# Reading an antibody interface with a nucleoplasmin-like protein

The target is a nucleoplasmin-like domain-containing protein from Entamoeba, or possibly one domain of it. The site lies mostly on β-strands, with a few loop residues.

Target sequence: MTAIQMYNKVIPCGNSVEFKDIEDGVSLFIKNIALFPTKEGDGYAQLYIYENEQKIMLYRLDEQTIPNQVCTMTLIEKGKSKELFIEGKGQVQLTGYLV

Starting antibody Fv: VH: QVQLVQSGAEVKKPGASVKVSCKGSGYTFTGFTIHWVRQAPGQRLEWIGEIFPGAGITYYNQKFKGRVTLTVDISASTAYMELSSLRSEDTAVYYCAREDYDESSGSRRYVWGQGTLVTVSS VL: DVVMTQSPLSLPVTPGEPASISCRSSQSVQDNNGNNNLNWYLQKPGQSPQLLIYGASNRASGVPDRFSGSGSGTDFTLKISRVEAEDVGVYYCMQTLIGPLTFGQGTKVEIK

Predicted complex (target, then binder):
Amino acid sequence: MTAIQMYNKVIPCGNSVEFKDIEDGVSLFIKNIALFPTKEGDGYAQLYIYENEQKIMLYRLDEQTIPNQVCTMTLIEKGKSKELFIEGKGQVQLTGYLV
Amino acid sequence: QVQLVQSGAEVKKPGASVKVSCKGSGYTFTGFTIHWVRQAPGQRLEWIGEIFPGAGITYYNQKFKGRVTLTVDISASTAYMELSSLRSEDTAVYYCAREDYDESSGSRRYVWGQGTLVTVSS
Amino acid sequence: DVVMTQSPLSLPVTPGEPASISCRSSQSVQDNNGNNNLNWYLQKPGQSPQLLIYGASNRASGVPDRFSGSGSGTDFTLKISRVEAEDVGVYYCMQTLIGPLTFGQGTKVEIK
């Protein structure tokens, strides 16, 4: 399948991205997450969602030990709203494709 | 030709809400992120947030989170920005802009709407 | 937030003379592939911003050759080799890498 558009956003920790209803069947596949270097070299990030008020940890990044991960994150589910939270210190790049 | 046409000027009282529309044409509406930016008189441009219509992905400037809602109507190729609890400092020209990602340079370009003046006065 | 600082904030010019505008970011806007996520816009009175330069150095379609951009990382420059009357307005740099997306204060270019 040819990708419709590349998705590439850098989100500072302490922020979230909200995924809402999709009516035309477009899917978002996040293929990589990466933590940008910090000046102090001590960046870290936790990526999580809430499901029925329960925090579900999806990924952890650490600038020194695991600064990026190849992932298969599909965050779009028809009829539901999900919010991806990114917490820690630094900025996280989300890279993927819309199909 | 890519075009973004915004709704007309609005005059609102403090405490009200405003909803600005941005109709896209000349491209596949669901394939490109729409950004919202404002410029108060004499001030720098200020990013409000973004929405990707094809997947309903929103990301807000924390300054506006809780007061702004970005939505789309895909069948009408139209994006909306609603700002609630208006204050006089929300008086500004509001722009929508379509993001175009250039793979060769790895950078983003924007095609802007004509702007919508929102005036908040008592 | 990434703070974008322009200098000068006001730039009176004589037509035909060169002009130079500086933009500095509080952190690097260069991505992991080495690309500089820095745009330059011109906003004429009563108009929306129009793109001049993207990716620090690439001229947008239809922008005259007298406009050029350079720099990397945190320090960027817009140059106009020969200012013309239609070049008056406010010039903004914009970083496009890290949300919230942020703009410089603007540099008002006017004919003296």
């Amino acid at each position: 399948m040819t990708a419709i558009q590349m998705y590439n956003k850098v989100i500072p920790c302490g922020n979230s991205v909200e995924f809402k209803d999709i009516e035309d069947g477009v899917s978002l596949f996040i293929k990589n997450i990466a933590l940008f270097p910090t000046k102090e070299g001590d960046g870290y990030a936790q990526l999580y969602i809430y499901e029925n008020e329960q925090k579900i940890m999806l990924y952890r990044l650490d600038e020194q030990t695991i600064p990026n991960q190849v992932c298969t994150m599909t965050l779009i589910e028809k009829g539901k709203s999900k919010e991806l939270f990114i917490e820690g210190k630094g900025q996280v790049q989300l890279t993927g494709y819309l199909v | 030709q890519v075009q973004l046409v915004q709704s007309g000027a609005e005059v609102k009282k403090p405490g009200a809400s405003v909803k600005v529309s941005c109709k896209g044409s000349g491209y596949t509406f669901t394939g490109f992120t729409i950004h919202w930016v404002r410029q108060a008189p004499g001030q720098r441009l200020e990013w409000i947030g973004e929405i990707f219509p094809g997947a309903g992905i929103t990301y807000y400037n924390q300054k506006f989170k809780g007061r702004v809602t970005l939505t789309v109507d895909i069948s009408a190729s139209t994006a909306y920005m609603e700002l609630s609890s208006l204050r006089s400092e929300d008086t500004a020209v509001y722009y929508c802009a379509r993001e175009d990602y250039d793979e060769s340079s790895g950078s983003r370009r924007y095609v802007w709407g004509q702007g919508t003046l929102v005036t908040v006065s008592s | 937030d990434v703070v974008m600082t322009q200098s000068p904030l006001s730039l009176p010019v004589t037509p035909g003379e060169p002009a130079s505008i500086s933009c500095r970011s509080s952190q690097s806007v260069q991505d992991n592939n080495g690309n500089n996520n820095l745009n330059w816009y011109l906003q004429k009175p009563g108009q929306s911003p129009q793109l001049l330069i993207y990716g620090a150095s690439n001229r947008a379609s239809g922008v005259p050759d007298r406009f050029s951009g350079s720099g990397s990382g945190t320090d960027f420059t817009l140059k106009i080799s020969r200012v013309e009357a239609e070049d008056v307005g406010v010039y903004y740099c914009m970083q496009t890498l890290i949300g919230p997306l942020t703009f410089g204060q603007g540099t008002k270019v006017e004919i003296k």

Numbering runs sequentially along each chain. All structures and binding effects are computed, not measured, and may be mistaken.

## CDR-L3, CDR-H2 and their neighbours

Round 1. Suppose light-chain Gly99→Phe is introduced. What happens to binding?

Prediction: It probably weakens greatly. This CDR-L3 glycine forms a backbone hydrogen bond with target Val10. Phenylalanine may crowd that close approach, and the variant has no reliable placement. Glycine stays.

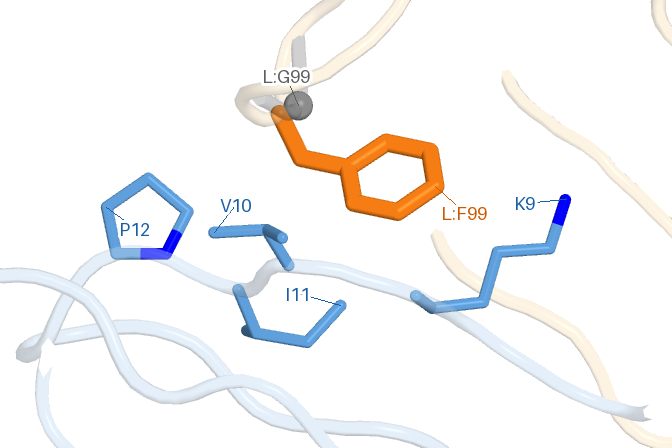
Light-chain Gly99→Phe, overlaid on the earlier pose, with the old residue gray, the new orange, and target Lys9, Val10, Ile11 and Pro12 blue. Here and below, any dashes link polar atoms that lie close in one sampled model; a bond that most other predictions lack is treated as absent in the text.

Round 2. Weaker or stronger: the binder with heavy-chain Phe52→His?

Prediction: Stronger. Either ring rests against target Leu98. Elsewhere in CDR-H2, Gly54 gains a backbone hydrogen bond with target Val26, and Thr58 meets target Lys20, suggesting that histidine seats the loop better. The mutation is kept.

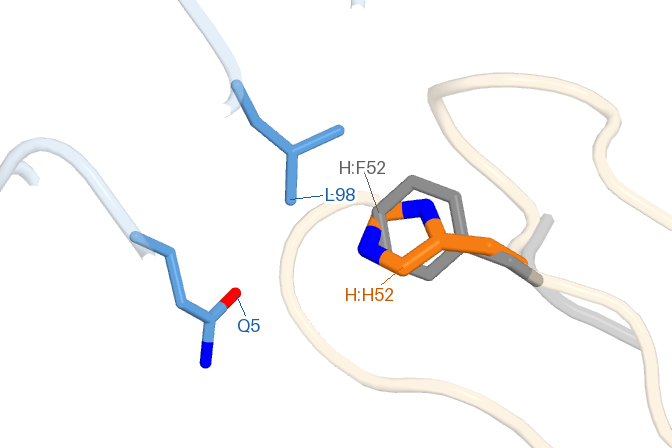
Heavy-chain Phe52→His beside target Gln5 and Leu98.

Round 3. Is heavy-chain Pro53→Ala and Glu99→Arg, plus light-chain Ile98→Thr, better, worse or the same as the best design so far?

Prediction: Far worse. Pro53 grazes target Ile22, Glu99 forms a salt bridge with target Lys9, and Ile98 covers target Val10 and Pro12. The variant has no dependable pose and is dropped. Arginine may repel the lysine, but its effect is not isolated.

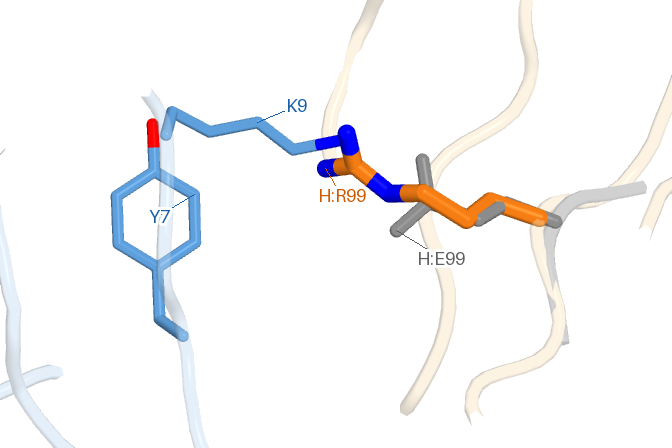
Heavy-chain Glu99→Arg, overlaid on the earlier pose, with target Tyr7 and Lys9.

Round 4. Suppose heavy-chain Ile57→Glu is introduced. How does binding respond?

Prediction: It likely weakens sharply. This CDR-H2 isoleucine nestles among target Tyr7, Val17, Phe19 and Leu28, a hydrophobic patch where burying a charge is probably costly. No convincing complex emerges, and isoleucine stays.

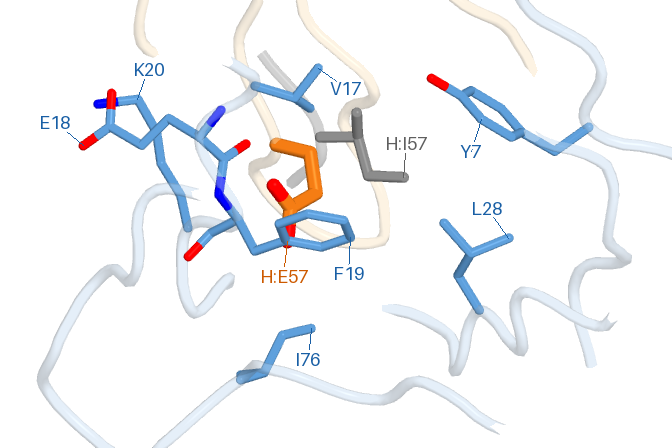
Heavy-chain Ile57→Glu, overlaid on the earlier pose, with target Tyr7, Val17, Phe19 and Leu28.

Round 5. Weaker or stronger: heavy-chain Ile51→Ala with Tyr59→Met?

Prediction: Stronger. Tyr59 lies against target Ile11 and Asn15, whereas methionine reaches target Lys9, Ile11 and Val17, perhaps because a flexible chain fits better than a ring. Position 51 gives up a faint contact with target Lys20, while heavy-chain Thr58 and Val72 lose contact with target Lys20 and Ile22, respectively. Both mutations carry forward, and neither can be credited alone.

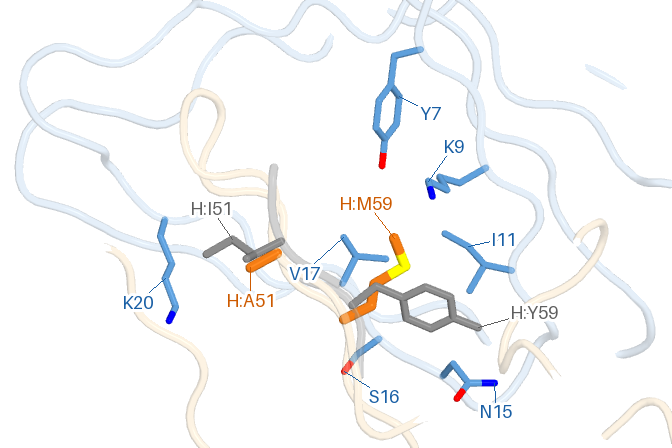
Heavy-chain Tyr59→Met and Ile51→Ala with target Lys9, Ile11, Asn15, Val17 and Lys20.

## Across the heavy-chain loops

Round 6. Is heavy-chain Phe32→Asn better, worse or the same for binding?

Prediction: About the same. Neither residue at this CDR-H1 position steadily touches the target. Light-chain Ile98 picks up target Gln91 without evident benefit, and the mutation is not kept.

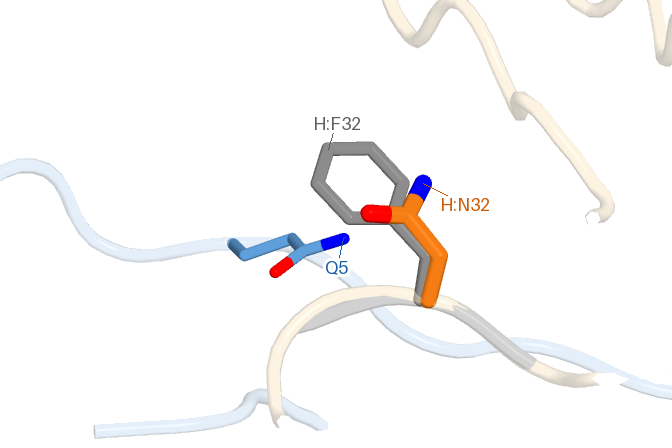
Heavy-chain Phe32→Asn with target Gln5.

Round 7. Suppose heavy-chain Ile57→Glu is introduced again, now alongside Ala51 and Met59. What happens?

Prediction: Binding probably weakens greatly. In a shifted pose, glutamate hydrogen-bonds to target Tyr7, forms a salt bridge with Lys9 and still touches Val17 and Phe19, but leaves Leu28. Heavy-chain His52, Gly54 and Ala55 lose target Leu98, Val26 and Leu28, respectively. The new polar contacts apparently cannot repay the loop's displacement, so isoleucine stays.

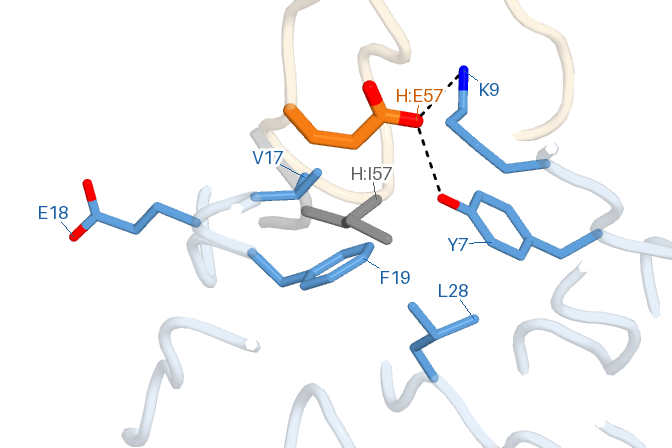
Heavy-chain Ile57→Glu with target Tyr7, Lys9, Val17, Phe19 and Leu28.

Round 8. Weaker or stronger: heavy-chain Phe32→Thr, Ile57→Thr and Tyr101→Gln together?

Prediction: Much weaker. Phe32 has no steady partner, but Ile57 fills the hydrophobic patch and Tyr101, in CDR-H3, hydrogen-bonds to target Asn8. The variant cannot be placed reliably and is discarded. A smaller, more polar residue at 57 is one plausible cause.

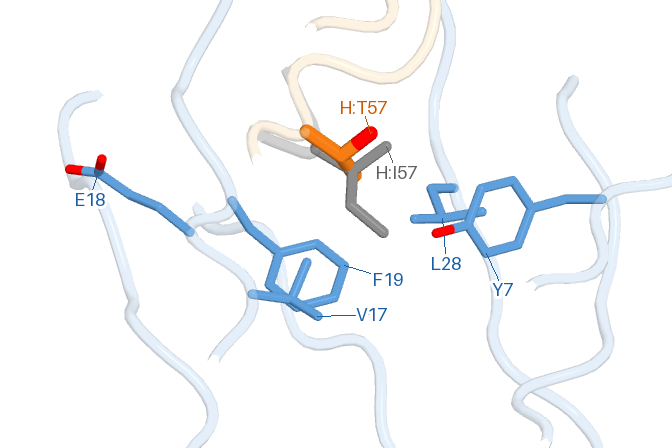
Heavy-chain Ile57→Thr with target Tyr7, Val17, Phe19 and Leu28.

Round 9. Is heavy-chain Gly56→Leu with Glu99→Leu better, worse or the same?

Prediction: Far worse. Gly56 pairs its backbone with that of target Lys20, and Glu99 offsets the charge of target Lys9. Leucine adds bulk at one site and removes charge at the other. Either might explain why no clear pose forms, and neither is kept.

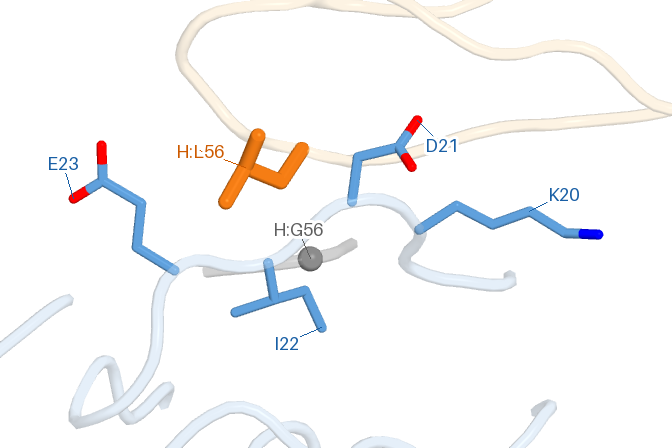
Heavy-chain Gly56→Leu with target Lys20, Asp21, Ile22 and Glu23.

Round 10. Suppose heavy-chain Gly56→Met is introduced alone. What happens to binding?

Prediction: It likely falls steeply, with no trustworthy pose. Glycine fits tight spaces and adopts backbone angles that other residues resist, and the pairing with target Lys20 may need either property. Glycine remains.

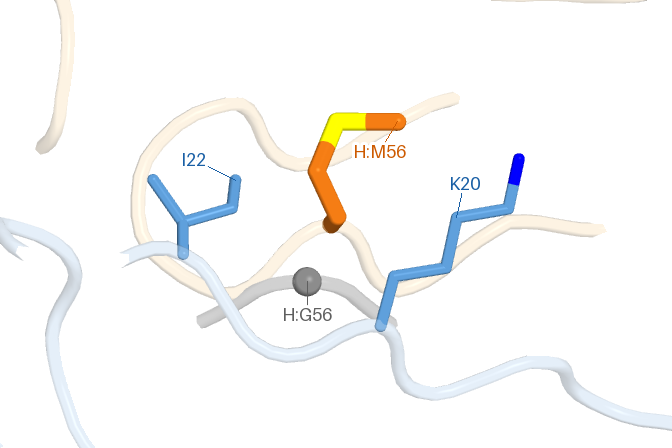
Heavy-chain Gly56→Met with target Lys20 and Ile22.

Round 11. Weaker or stronger: the binder with heavy-chain His35→Tyr?

Prediction: Much weaker. This CDR-H1 histidine only brushes target Lys9, so its contacts do not explain why the variant lacks a credible pose. The larger ring might disturb the antibody's own packing. Histidine stays.

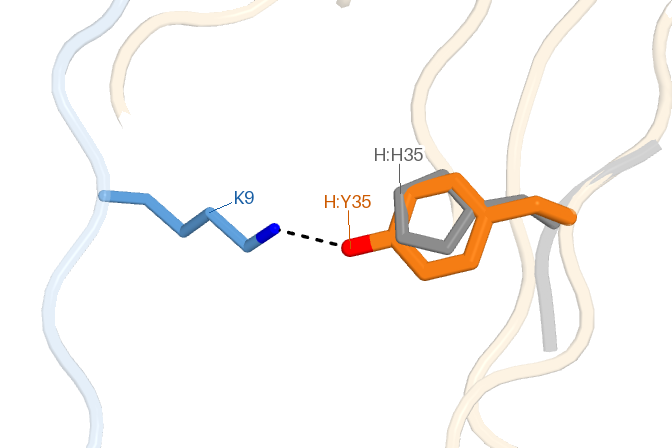
Heavy-chain His35→Tyr with target Lys9.

## Both chains along the target's strands

Round 12. Is heavy-chain Phe32→Tyr and Thr58→Ile, plus light-chain Asn32→Ser, better, worse or the same as the best design so far?

Prediction: Better. Ile58 keeps threonine's backbone hydrogen bond with target Glu18 and adds contact with target Lys20, plausibly along its hydrocarbon stem. Heavy-chain position 32 still lacks a steady partner, and the light-chain serine drops asparagine's glancing contacts with target Phe36 and Gln93.

Elsewhere, light-chain Gln27 gains a hydrogen bond to target Gln91 and light-chain Ile98 reaches target Phe36, while heavy-chain Ala55, Ile57 and Leu70 lose target Leu28, Val17 and Lys20, respectively. All three mutations are kept, their separate contributions unknown.

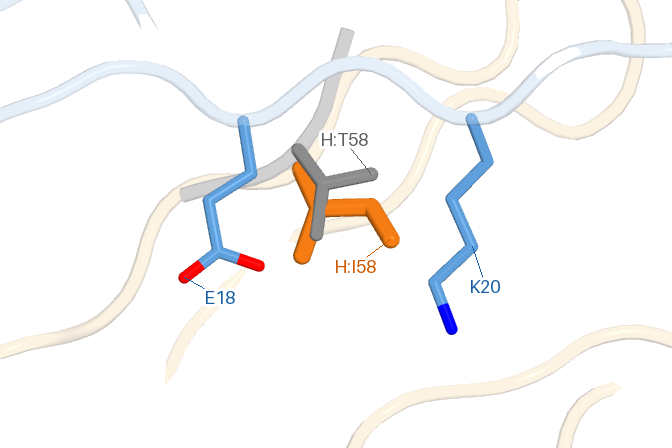
Heavy-chain Thr58→Ile with target Glu18 and Lys20.

Round 13. Suppose heavy-chain His35→Tyr joins light-chain Gln27→Tyr and Gly99→Lys. What happens?

Prediction: Binding probably weakens greatly. The original residues meet target Lys9, Gln91 and Val10, respectively, while the variant has no reliable placement. Given round 11, His35→Tyr could suffice to explain this. None is kept.

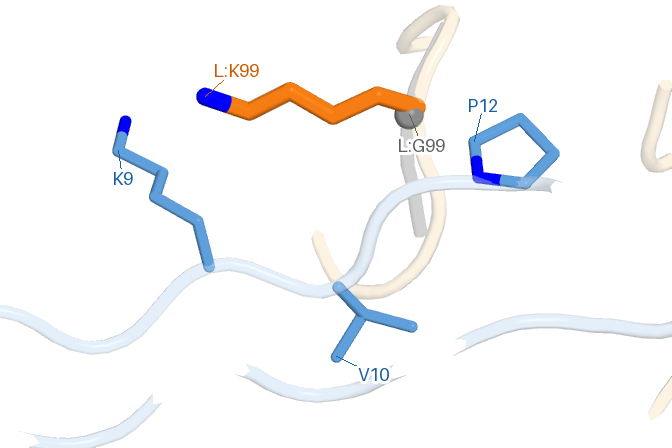
Light-chain Gly99→Lys, overlaid on the earlier pose, with target Lys9, Val10 and Pro12.

Round 14. Weaker or stronger: heavy-chain Met59→Thr and Arg108→His with light-chain Gly99→Leu?

Prediction: Weaker. Thr59 retains target Val17 but loses Lys9 and Ile11. His108 only skims target Asn8 and Lys9, removing arginine's like charge near the lysine but also its hydrogen bond to the Asn8 backbone. Leu99 preserves the backbone bond with target Val10 and touches Lys9, so a side chain can fit here.

Light-chain Asp31 and Ser32 gain hydrogen bonds to target Asn8 and Gln93, respectively, but heavy-chain Glu50 loses its salt bridge with target Lys9. The losses seem to dominate, and the variant is dropped.

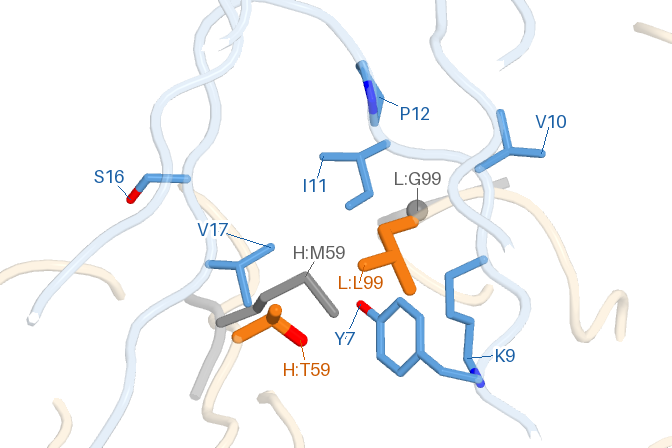
Heavy-chain Met59→Thr and light-chain Gly99→Leu with target Lys9, Val10, Ile11 and Val17.

Round 15. Is heavy-chain Glu50→Tyr with Met59→Val better, worse or the same?

Prediction: Far worse. Tyrosine cannot replace the salt bridge to target Lys9, and valine may be too short to span target Lys9, Ile11 and Val17. No dependable complex emerges, either mutation could be responsible, and neither is kept.

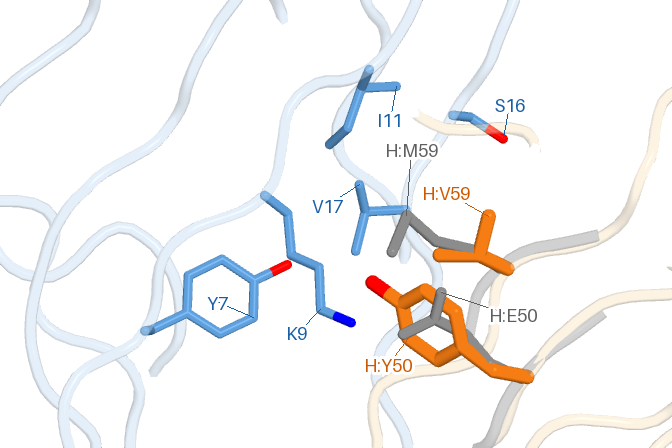
Heavy-chain Met59→Val and Glu50→Tyr, overlaid on the earlier pose, with target Tyr7, Lys9, Ile11 and Val17.

## The whole interface

The best design overall comes from round 12 and is predicted to bind far better than the start. It carries heavy-chain Phe32→Tyr, Ile51→Ala, Phe52→His, Thr58→Ile and Tyr59→Met, plus light-chain Asn32→Ser.

Final sequence: VH: QVQLVQSGAEVKKPGASVKVSCKGSGYTFTGYTIHWVRQAPGQRLEWIGEAHPGAGIIMYNQKFKGRVTLTVDISASTAYMELSSLRSEDTAVYYCAREDYDESSGSRRYVWGQGTLVTVSS VL: DVVMTQSPLSLPVTPGEPASISCRSSQSVQDSNGNNNLNWYLQKPGQSPQLLIYGASNRASGVPDRFSGSGSGTDFTLKISRVEAEDVGVYYCMQTLIGPLTFGQGTKVEIK

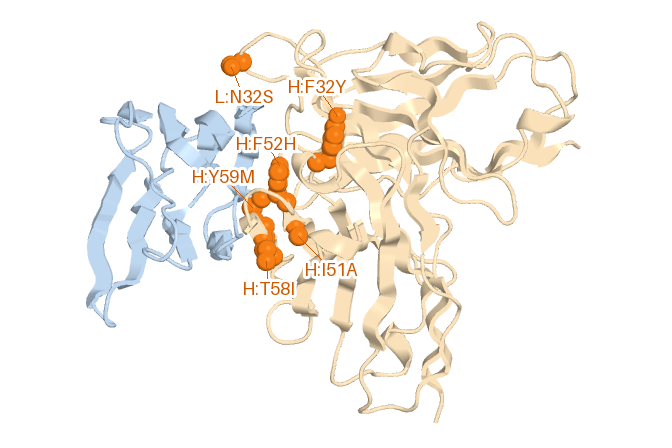
The final complex, with the target pale blue, the binder pale orange and side chains that differ from the start as orange spheres.

The predictions favor a binder that pairs its backbone with the target's: heavy-chain Gly54, Gly56 and Ile58 with target Val26, Lys20 and Glu18, and light-chain Gly99 with target Val10. They favor histidine at heavy-chain 52, against target Leu98, and hydrophobic side chains nearby: Ile57 on target Tyr7, Phe19 and Leu28, and Met59 across target Lys9, Ile11 and Val17. Light-chain Leu97 and Ile98 add nonpolar cover for target Val10 and Phe36, while acidic heavy-chain Glu50 and Glu99 balance target Lys9.

The clearest changes to avoid, each predicted to be costly alone, are glutamate at heavy-chain 57, bulk at heavy-chain 56, tyrosine at heavy-chain 35 and phenylalanine at light-chain 99. The predictions also disfavor shortening heavy-chain Met59 or replacing the acids around target Lys9, though that evidence comes only from combined mutations.